The target is a Type II toxin-antitoxin system RelE/ParE family toxin from a Flavobacteriales bacterium.

Target sequence: MTLEVSTSARQRLLGIWKRIRDGSSVERAEKVEERLLLRANELLAEPLKGPPEPHLAELNEGHRFLLLGRYKIIYRIIGEVIHITDFFDTKQHPSRMRG

Starting nanobody, numbered sequentially along the chain: QVQLQESGGGLVQAGGSLRLSCAASGRTIIFYTMGWFRQAPGKEREFVAAVRWLFGNTYYADSVKGRFTISRDNAKNTVFLQMNSLKPEDTAVYYCAGTTTVSRRFPPEEYDYWGKGTQVTVSS

All structures and effects on binding here are a model's predictions, presumably sensible ones, and none has been measured.

The first variant is R27V/T28E/W53N, and computed binding goes down. In the starting nanobody, our template, CDR1 residue R27 grazes the target's M1, L44 and A45, and T28 rests on its T2. W53 in CDR2 lies against target V5, R10, L13 and L37. The variant has no reliable placement on the toxin. Swapping that broad ring for a small polar amide is a plausible cause, though the three mutations can't be separated.

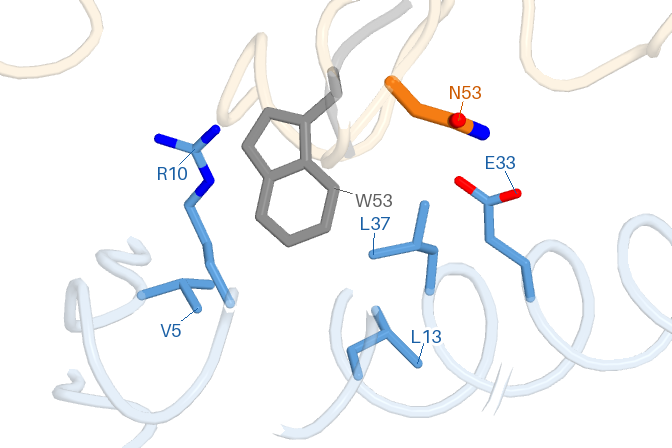
W53N laid onto the template's pose, with the old side chain in gray, the new one in orange, and target residues V5, R10, L13, E33 and L37 in blue. Here and below, any dashes link polar atoms that lie close in one sampled model; some don't hold up in repeat predictions, and the text doesn't count them.

With I29Y/W53I/L54H, computed binding drops sharply. Besides replacing W53, this changes CDR1's I29, which sits on target L44, and CDR2's L54, which nestles among target L13, L14, W17 and E33 while its backbone hydrogen-bonds to R10. Three hydrophobic contact residues change shape at once, and the model cannot settle on a pose.

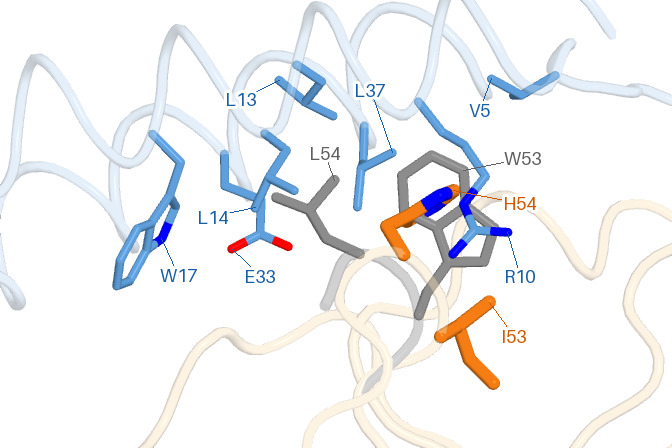
L54H and W53I laid onto the template's pose, near target V5, R10, L13, L14, W17, E33 and L37.

T101S, in CDR3, leaves computed binding about where it was. Threonine and serine both just brush the target's E34, so the missing methyl group seems to matter little. The template stays as it is.

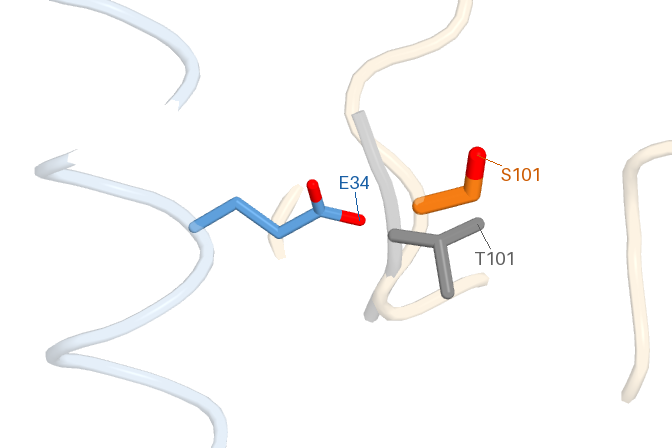
T101S beside the target's E34.

Y32A is expected to help a great deal. This CDR1 tyrosine lay against target E33, whereas alanine only skims target L37. New contacts appear elsewhere: the nanobody's I29 meets target N41, V102 reaches target E33, and R104 forms a salt bridge with target E30. The bulky ring may have kept the neighboring loops from settling onto the toxin, a reminder that a residue can touch the target and still be in the way. This variant becomes the template.

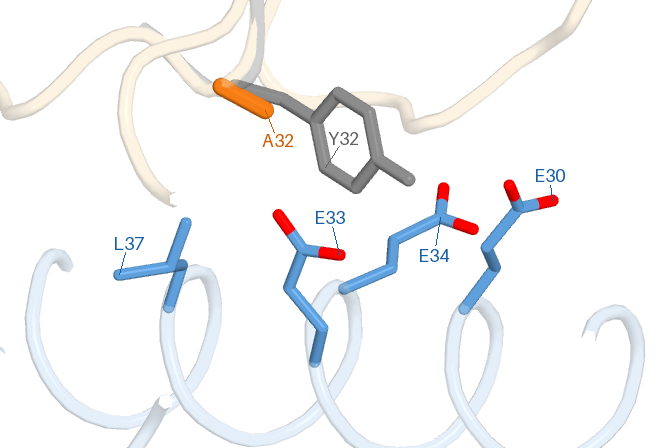
Y32A with target E30, E33, E34 and L37.

Computed binding goes down with L54Q. Glutamine hydrogen-bonds to the backbone of target R10 and still lies against E33, but it loses leucine's contacts with target L13, L14 and W17. A polar amide is probably a poor trade on such a greasy patch.

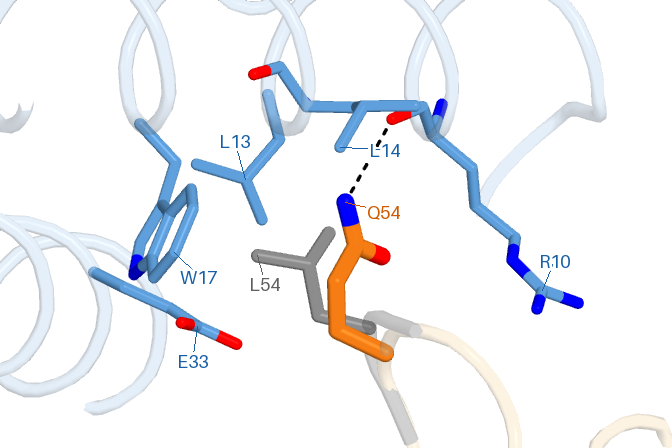
L54Q among target R10, L13, L14, W17 and E33.

The more conservative L54I/F55L/T101S is expected to hurt. I54 keeps all of leucine's partners, L55 rests on target L14 and W17 as the CDR2 phenylalanine did, and S101 still grazes target E34. The contacts don't explain the decline. Since T101S made no difference earlier, a subtly poorer fit at 54 or 55 is the likelier cause.

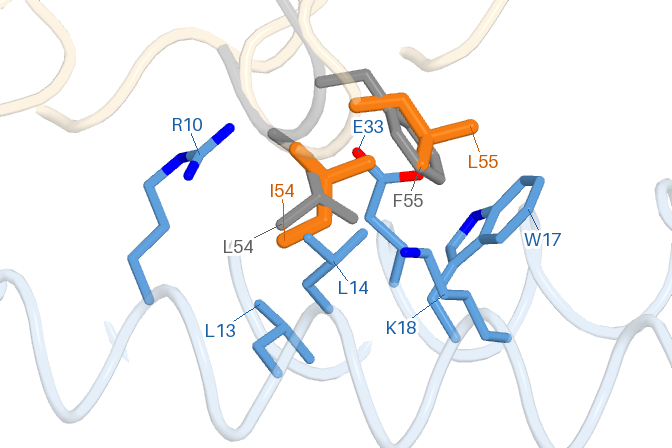
L54I and F55L with target R10, L13, L14, W17, K18 and E33.

W53G/L54D/F55H sends computed binding far down. These three CDR2 residues covered the hydrophobic surface running from target V5 and L37 to L14 and W17. Glycine removes one side chain, histidine makes another more polar, and aspartate would bring a negative charge near target E33. No dependable pose emerges, and any of these changes could contribute.

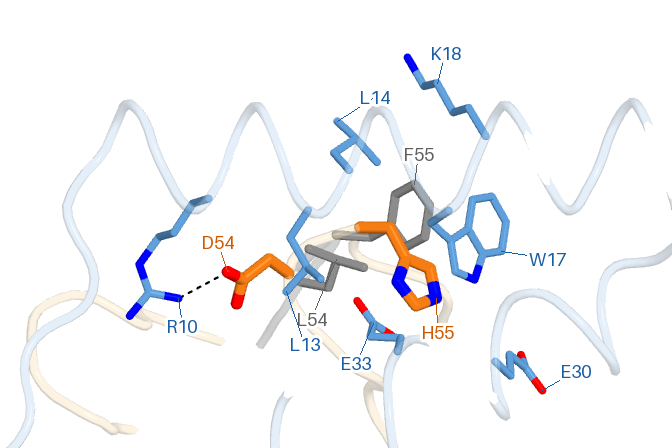
L54D and F55H with target R10, L13, L14, W17, K18, E30 and E33.

Next comes V102K in CDR3, which is expected to hurt. Valine sat against the target's E30, E33 and E34, so a positive charge looks attractive on paper. Yet lysine barely reaches E34 and makes no salt bridge, and a contact between nanobody T28 and target T2 doesn't make up for it. The spot may suit a compact side chain better than a long, flexible one.

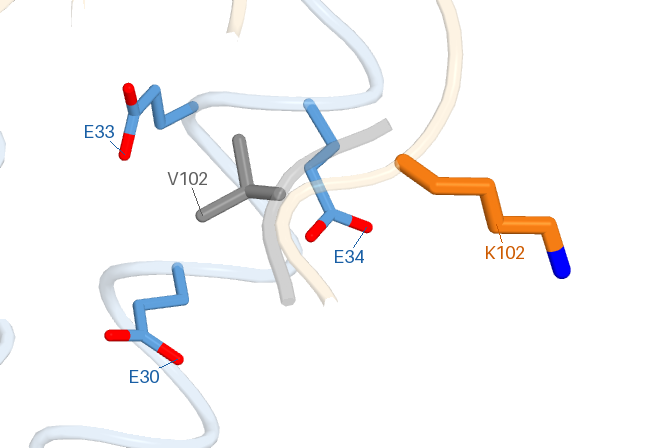
V102K near target E30, E33 and E34.

For L54Y, computed binding falls steeply. Tyrosine touches target L13 and E33 but gives up L14, W17 and the backbone hydrogen bond to R10. The nanobody's W53 also loses target L13, and its I29 loses target N41. The ring seems too large for leucine's place, disturbing contacts as far away as CDR1.

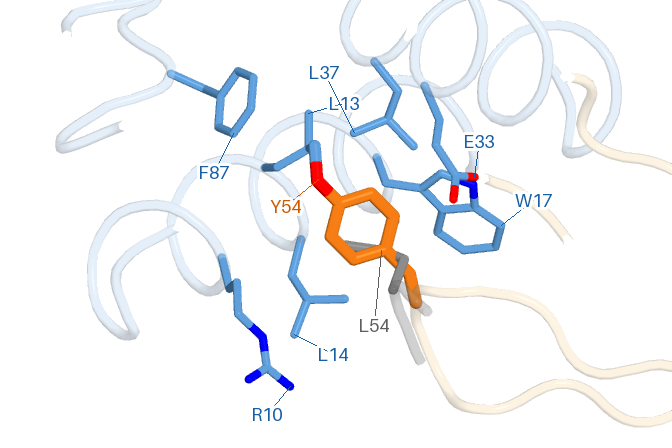
L54Y with target R10, L13, L14, W17, E33, L37 and F87.

P108V raises computed binding. Neither residue at this CDR3 position makes a lasting contact with the toxin, so the interface offers no direct explanation. Removing proline's backbone constraint might let the loop sit differently. The mutation joins Y32A in the template.

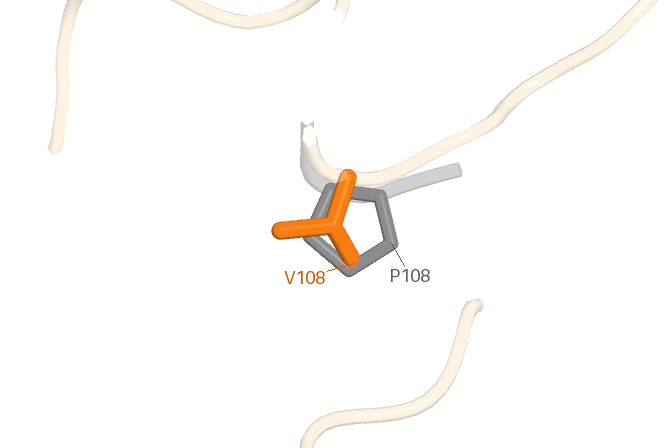
P108V, with no target residue close enough to draw.

With F31L/T101K/F106G, computed binding goes up. Positions 31 in CDR1 and 106 in CDR3 have no consistent target contact before or after. K101 only brushes target E34, as threonine did, and the nanobody's V102 loses its contact with target E33. Lysine may suit the acidic surroundings, but the contacts don't account for the gain and no single mutation can claim it. All three are carried forward.

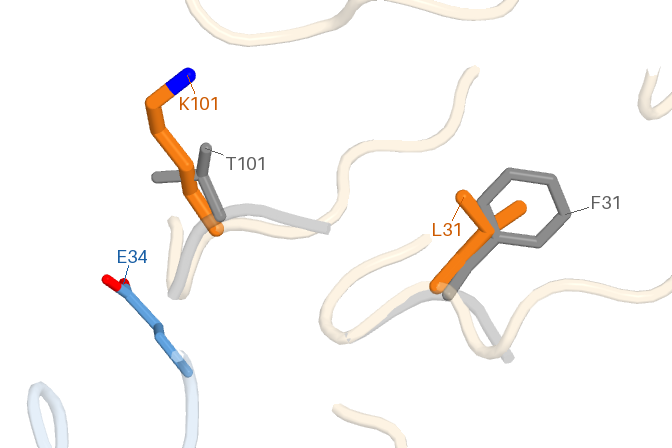
T101K and F31L, with the target's E34.

R27L/T100V/K101N is expected to hurt. L27 rests on target L44 just as arginine did. In CDR3, T100 sat against target L38, while valine only skims E34, L38 and N41, and N101 makes fuller contact with target E34 than lysine did. The looser fit at 100 could be responsible, as could removing two positive charges from a nanobody facing an acidic patch.

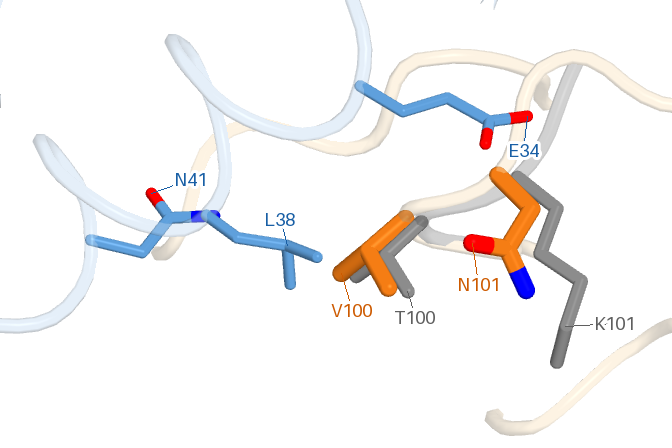
T100V and K101N with target E34, L38 and N41.

Computed binding is essentially unchanged by F55W. Tryptophan keeps phenylalanine's contacts with target L14 and W17 and also reaches K18. There is apparently room for a bigger ring, but the extra contact brings no clear benefit, so the template keeps F55.

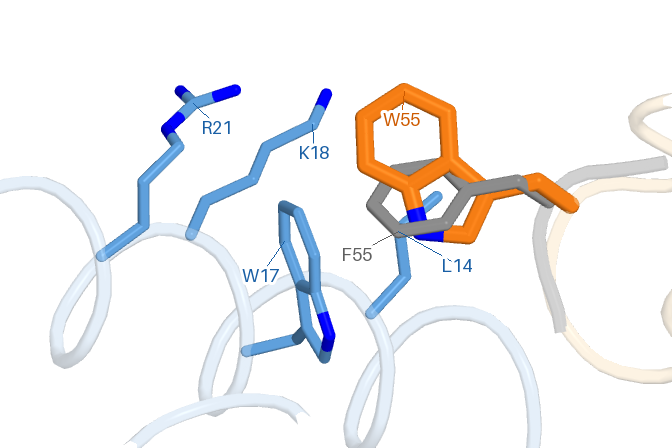
F55W against target L14, W17, K18 and R21.

A32G/L54G/F55G is expected to hurt badly. A32 only grazed target L37, but L54 and F55 supplied the nanobody's contacts with target L14 and W17. Glycines leave nothing to cover that surface and make the loops floppier, which may be why the model finds no convincing pose.

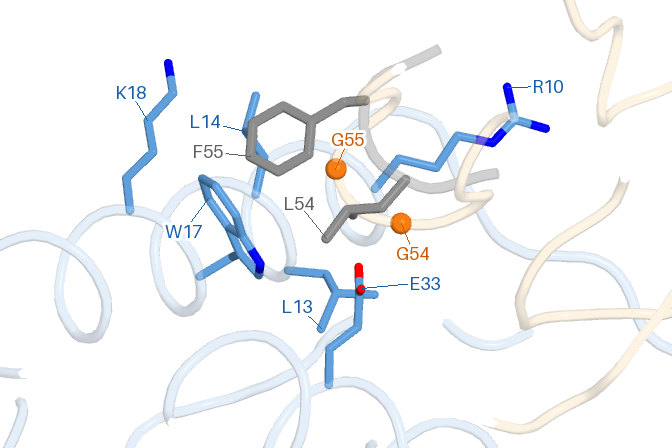
L54G and F55G with target R10, L13, L14, W17, K18 and E33.

Computed binding rises with T28L/N57G/V102A. T28 lightly touched target T2, L3 and L44, and leucine skims only L44. Position 57 in CDR2 has no stable contact either way. A102 preserves valine's contacts with target E30 and E34, including the backbone hydrogen bond to E34, while the nanobody's F55 slips off target W17. Alanine is evidently large enough at 102, but these contacts don't reveal where the gain comes from. The template takes all three mutations.

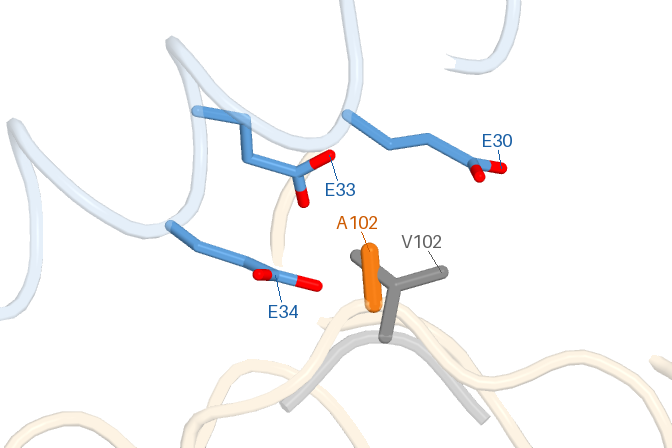
V102A with target E30, E33 and E34.

I30Y/R52Y/L54G brings a large fall in computed binding. In CDR1, I30 sat on target L3 and L37, with a backbone hydrogen bond to N41. In CDR2, R52 formed salt bridges with target E30 and E33, which tyrosine cannot do, and glycine strips away the L54 side chain. With three anchoring residues altered, the pose becomes uncertain and the blame can't be divided.

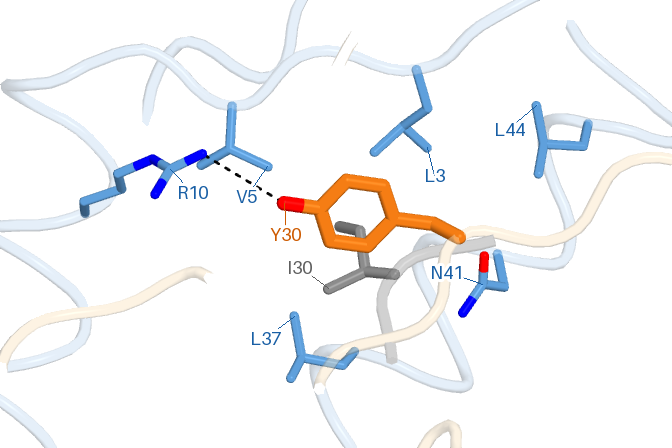
I30Y with target L3, V5, R10, L37, N41 and L44.

L54W is expected to hurt considerably. Tryptophan leaves leucine's place among target L13, L14, W17 and E33 and loses the backbone hydrogen bond to R10. It lies instead on target V5, R10 and L37, the very contacts that the nanobody's W53 now loses. Other residues pick up contacts, such as F55 with target L13, without compensating. As with tyrosine, the ring seems too big, and here it displaces its own neighbor.

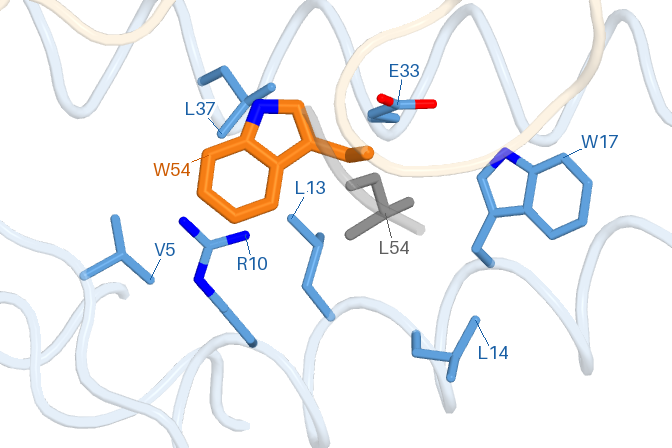
L54W with target V5, R10, L13, L14, W17, E33 and L37.

I29N lowers computed binding. Isoleucine lay against target N41 and L44, while asparagine holds no consistent contact at all. This part of CDR1 appears to need a nonpolar side chain to meet the target's leucine.

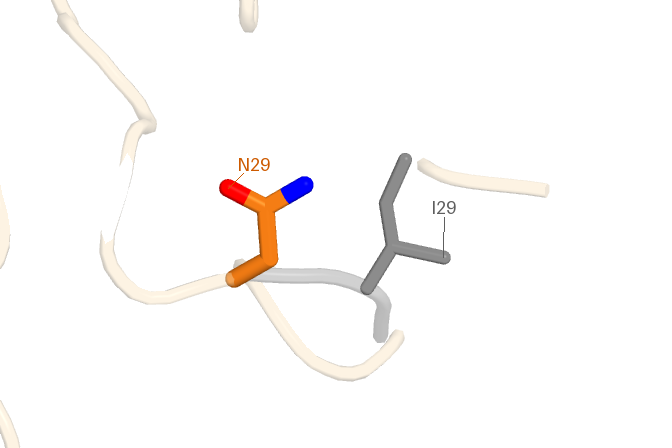
I29N, with the template laid onto the variant's pose and no target residue close enough to draw.

On its own, I30Y is expected to hurt. Tyrosine keeps the backbone hydrogen bond to target N41, lies along target L3, E4 and V5, and hydrogen-bonds to the backbones of L3 and V5. The nanobody's R27 also gains a hydrogen bond to the backbone of target L44. But the contact with target L37 is gone. Isoleucine's fit between two leucines may be worth more than the added hydrogen bonds, which must compete with water.

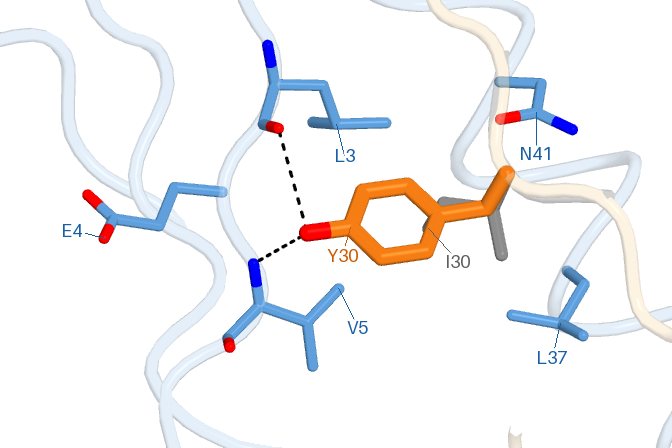
I30Y with target L3, E4, V5, L37 and N41.

The best design overall carries T28L/F31L/Y32A/N57G/T101K/V102A/F106G/P108V. Its computed binding is far above the starting nanobody's, and its interface is predicted with confidence.

Final sequence: QVQLQESGGGLVQAGGSLRLSCAASGRLIILATMGWFRQAPGKEREFVAAVRWLFGGTYYADSVKGRFTISRDNAKNTVFLQMNSLKPEDTAVYYCAGTTKASRRGPVEEYDYWGKGTQVTVSS

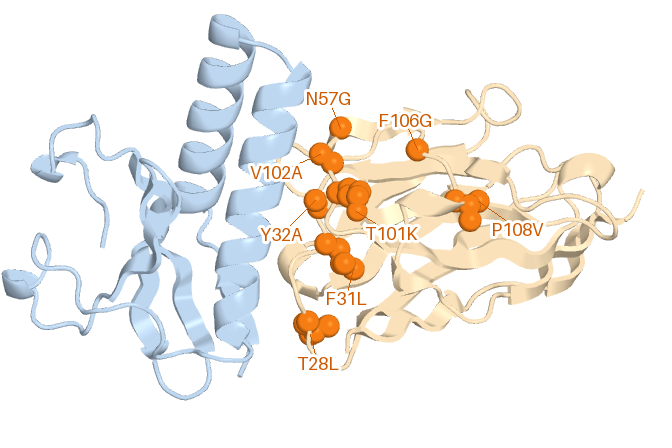
The whole final complex, with the target in pale blue, the nanobody in pale orange, and side chains that differ from the start as orange spheres.

Against this toxin, the predictions favor a well-fitted hydrophobic center in CDR2. The nanobody's W53 covers target V5, R10 and L37, L54 sits among target L13, L14, W17 and E33, and F55 rests on target L14. Position 54 looks especially particular: glutamine, tyrosine and tryptophan each lower computed binding there, while 55 accepts either phenylalanine or tryptophan. In CDR1, the predictions favor isoleucines at 29 and 30, against target L44, N41, L3 and L37, and a small residue at 32, where alanine gives the largest predicted gain.

On the target's acidic patch, the favored design uses R52 for salt bridges to E30 and E33, and R104 for another to E30. Its T100 and K101 lie against target L38 and E34, and a compact residue at 102 sits close while its backbone hydrogen-bonds to E34. Loop positions away from the target, such as 108, can matter too. The predictions argue against polar residues or glycines on the hydrophobic patches, large rings at 30, 32 or 54, and a lysine at 102, however inviting the nearby glutamates look.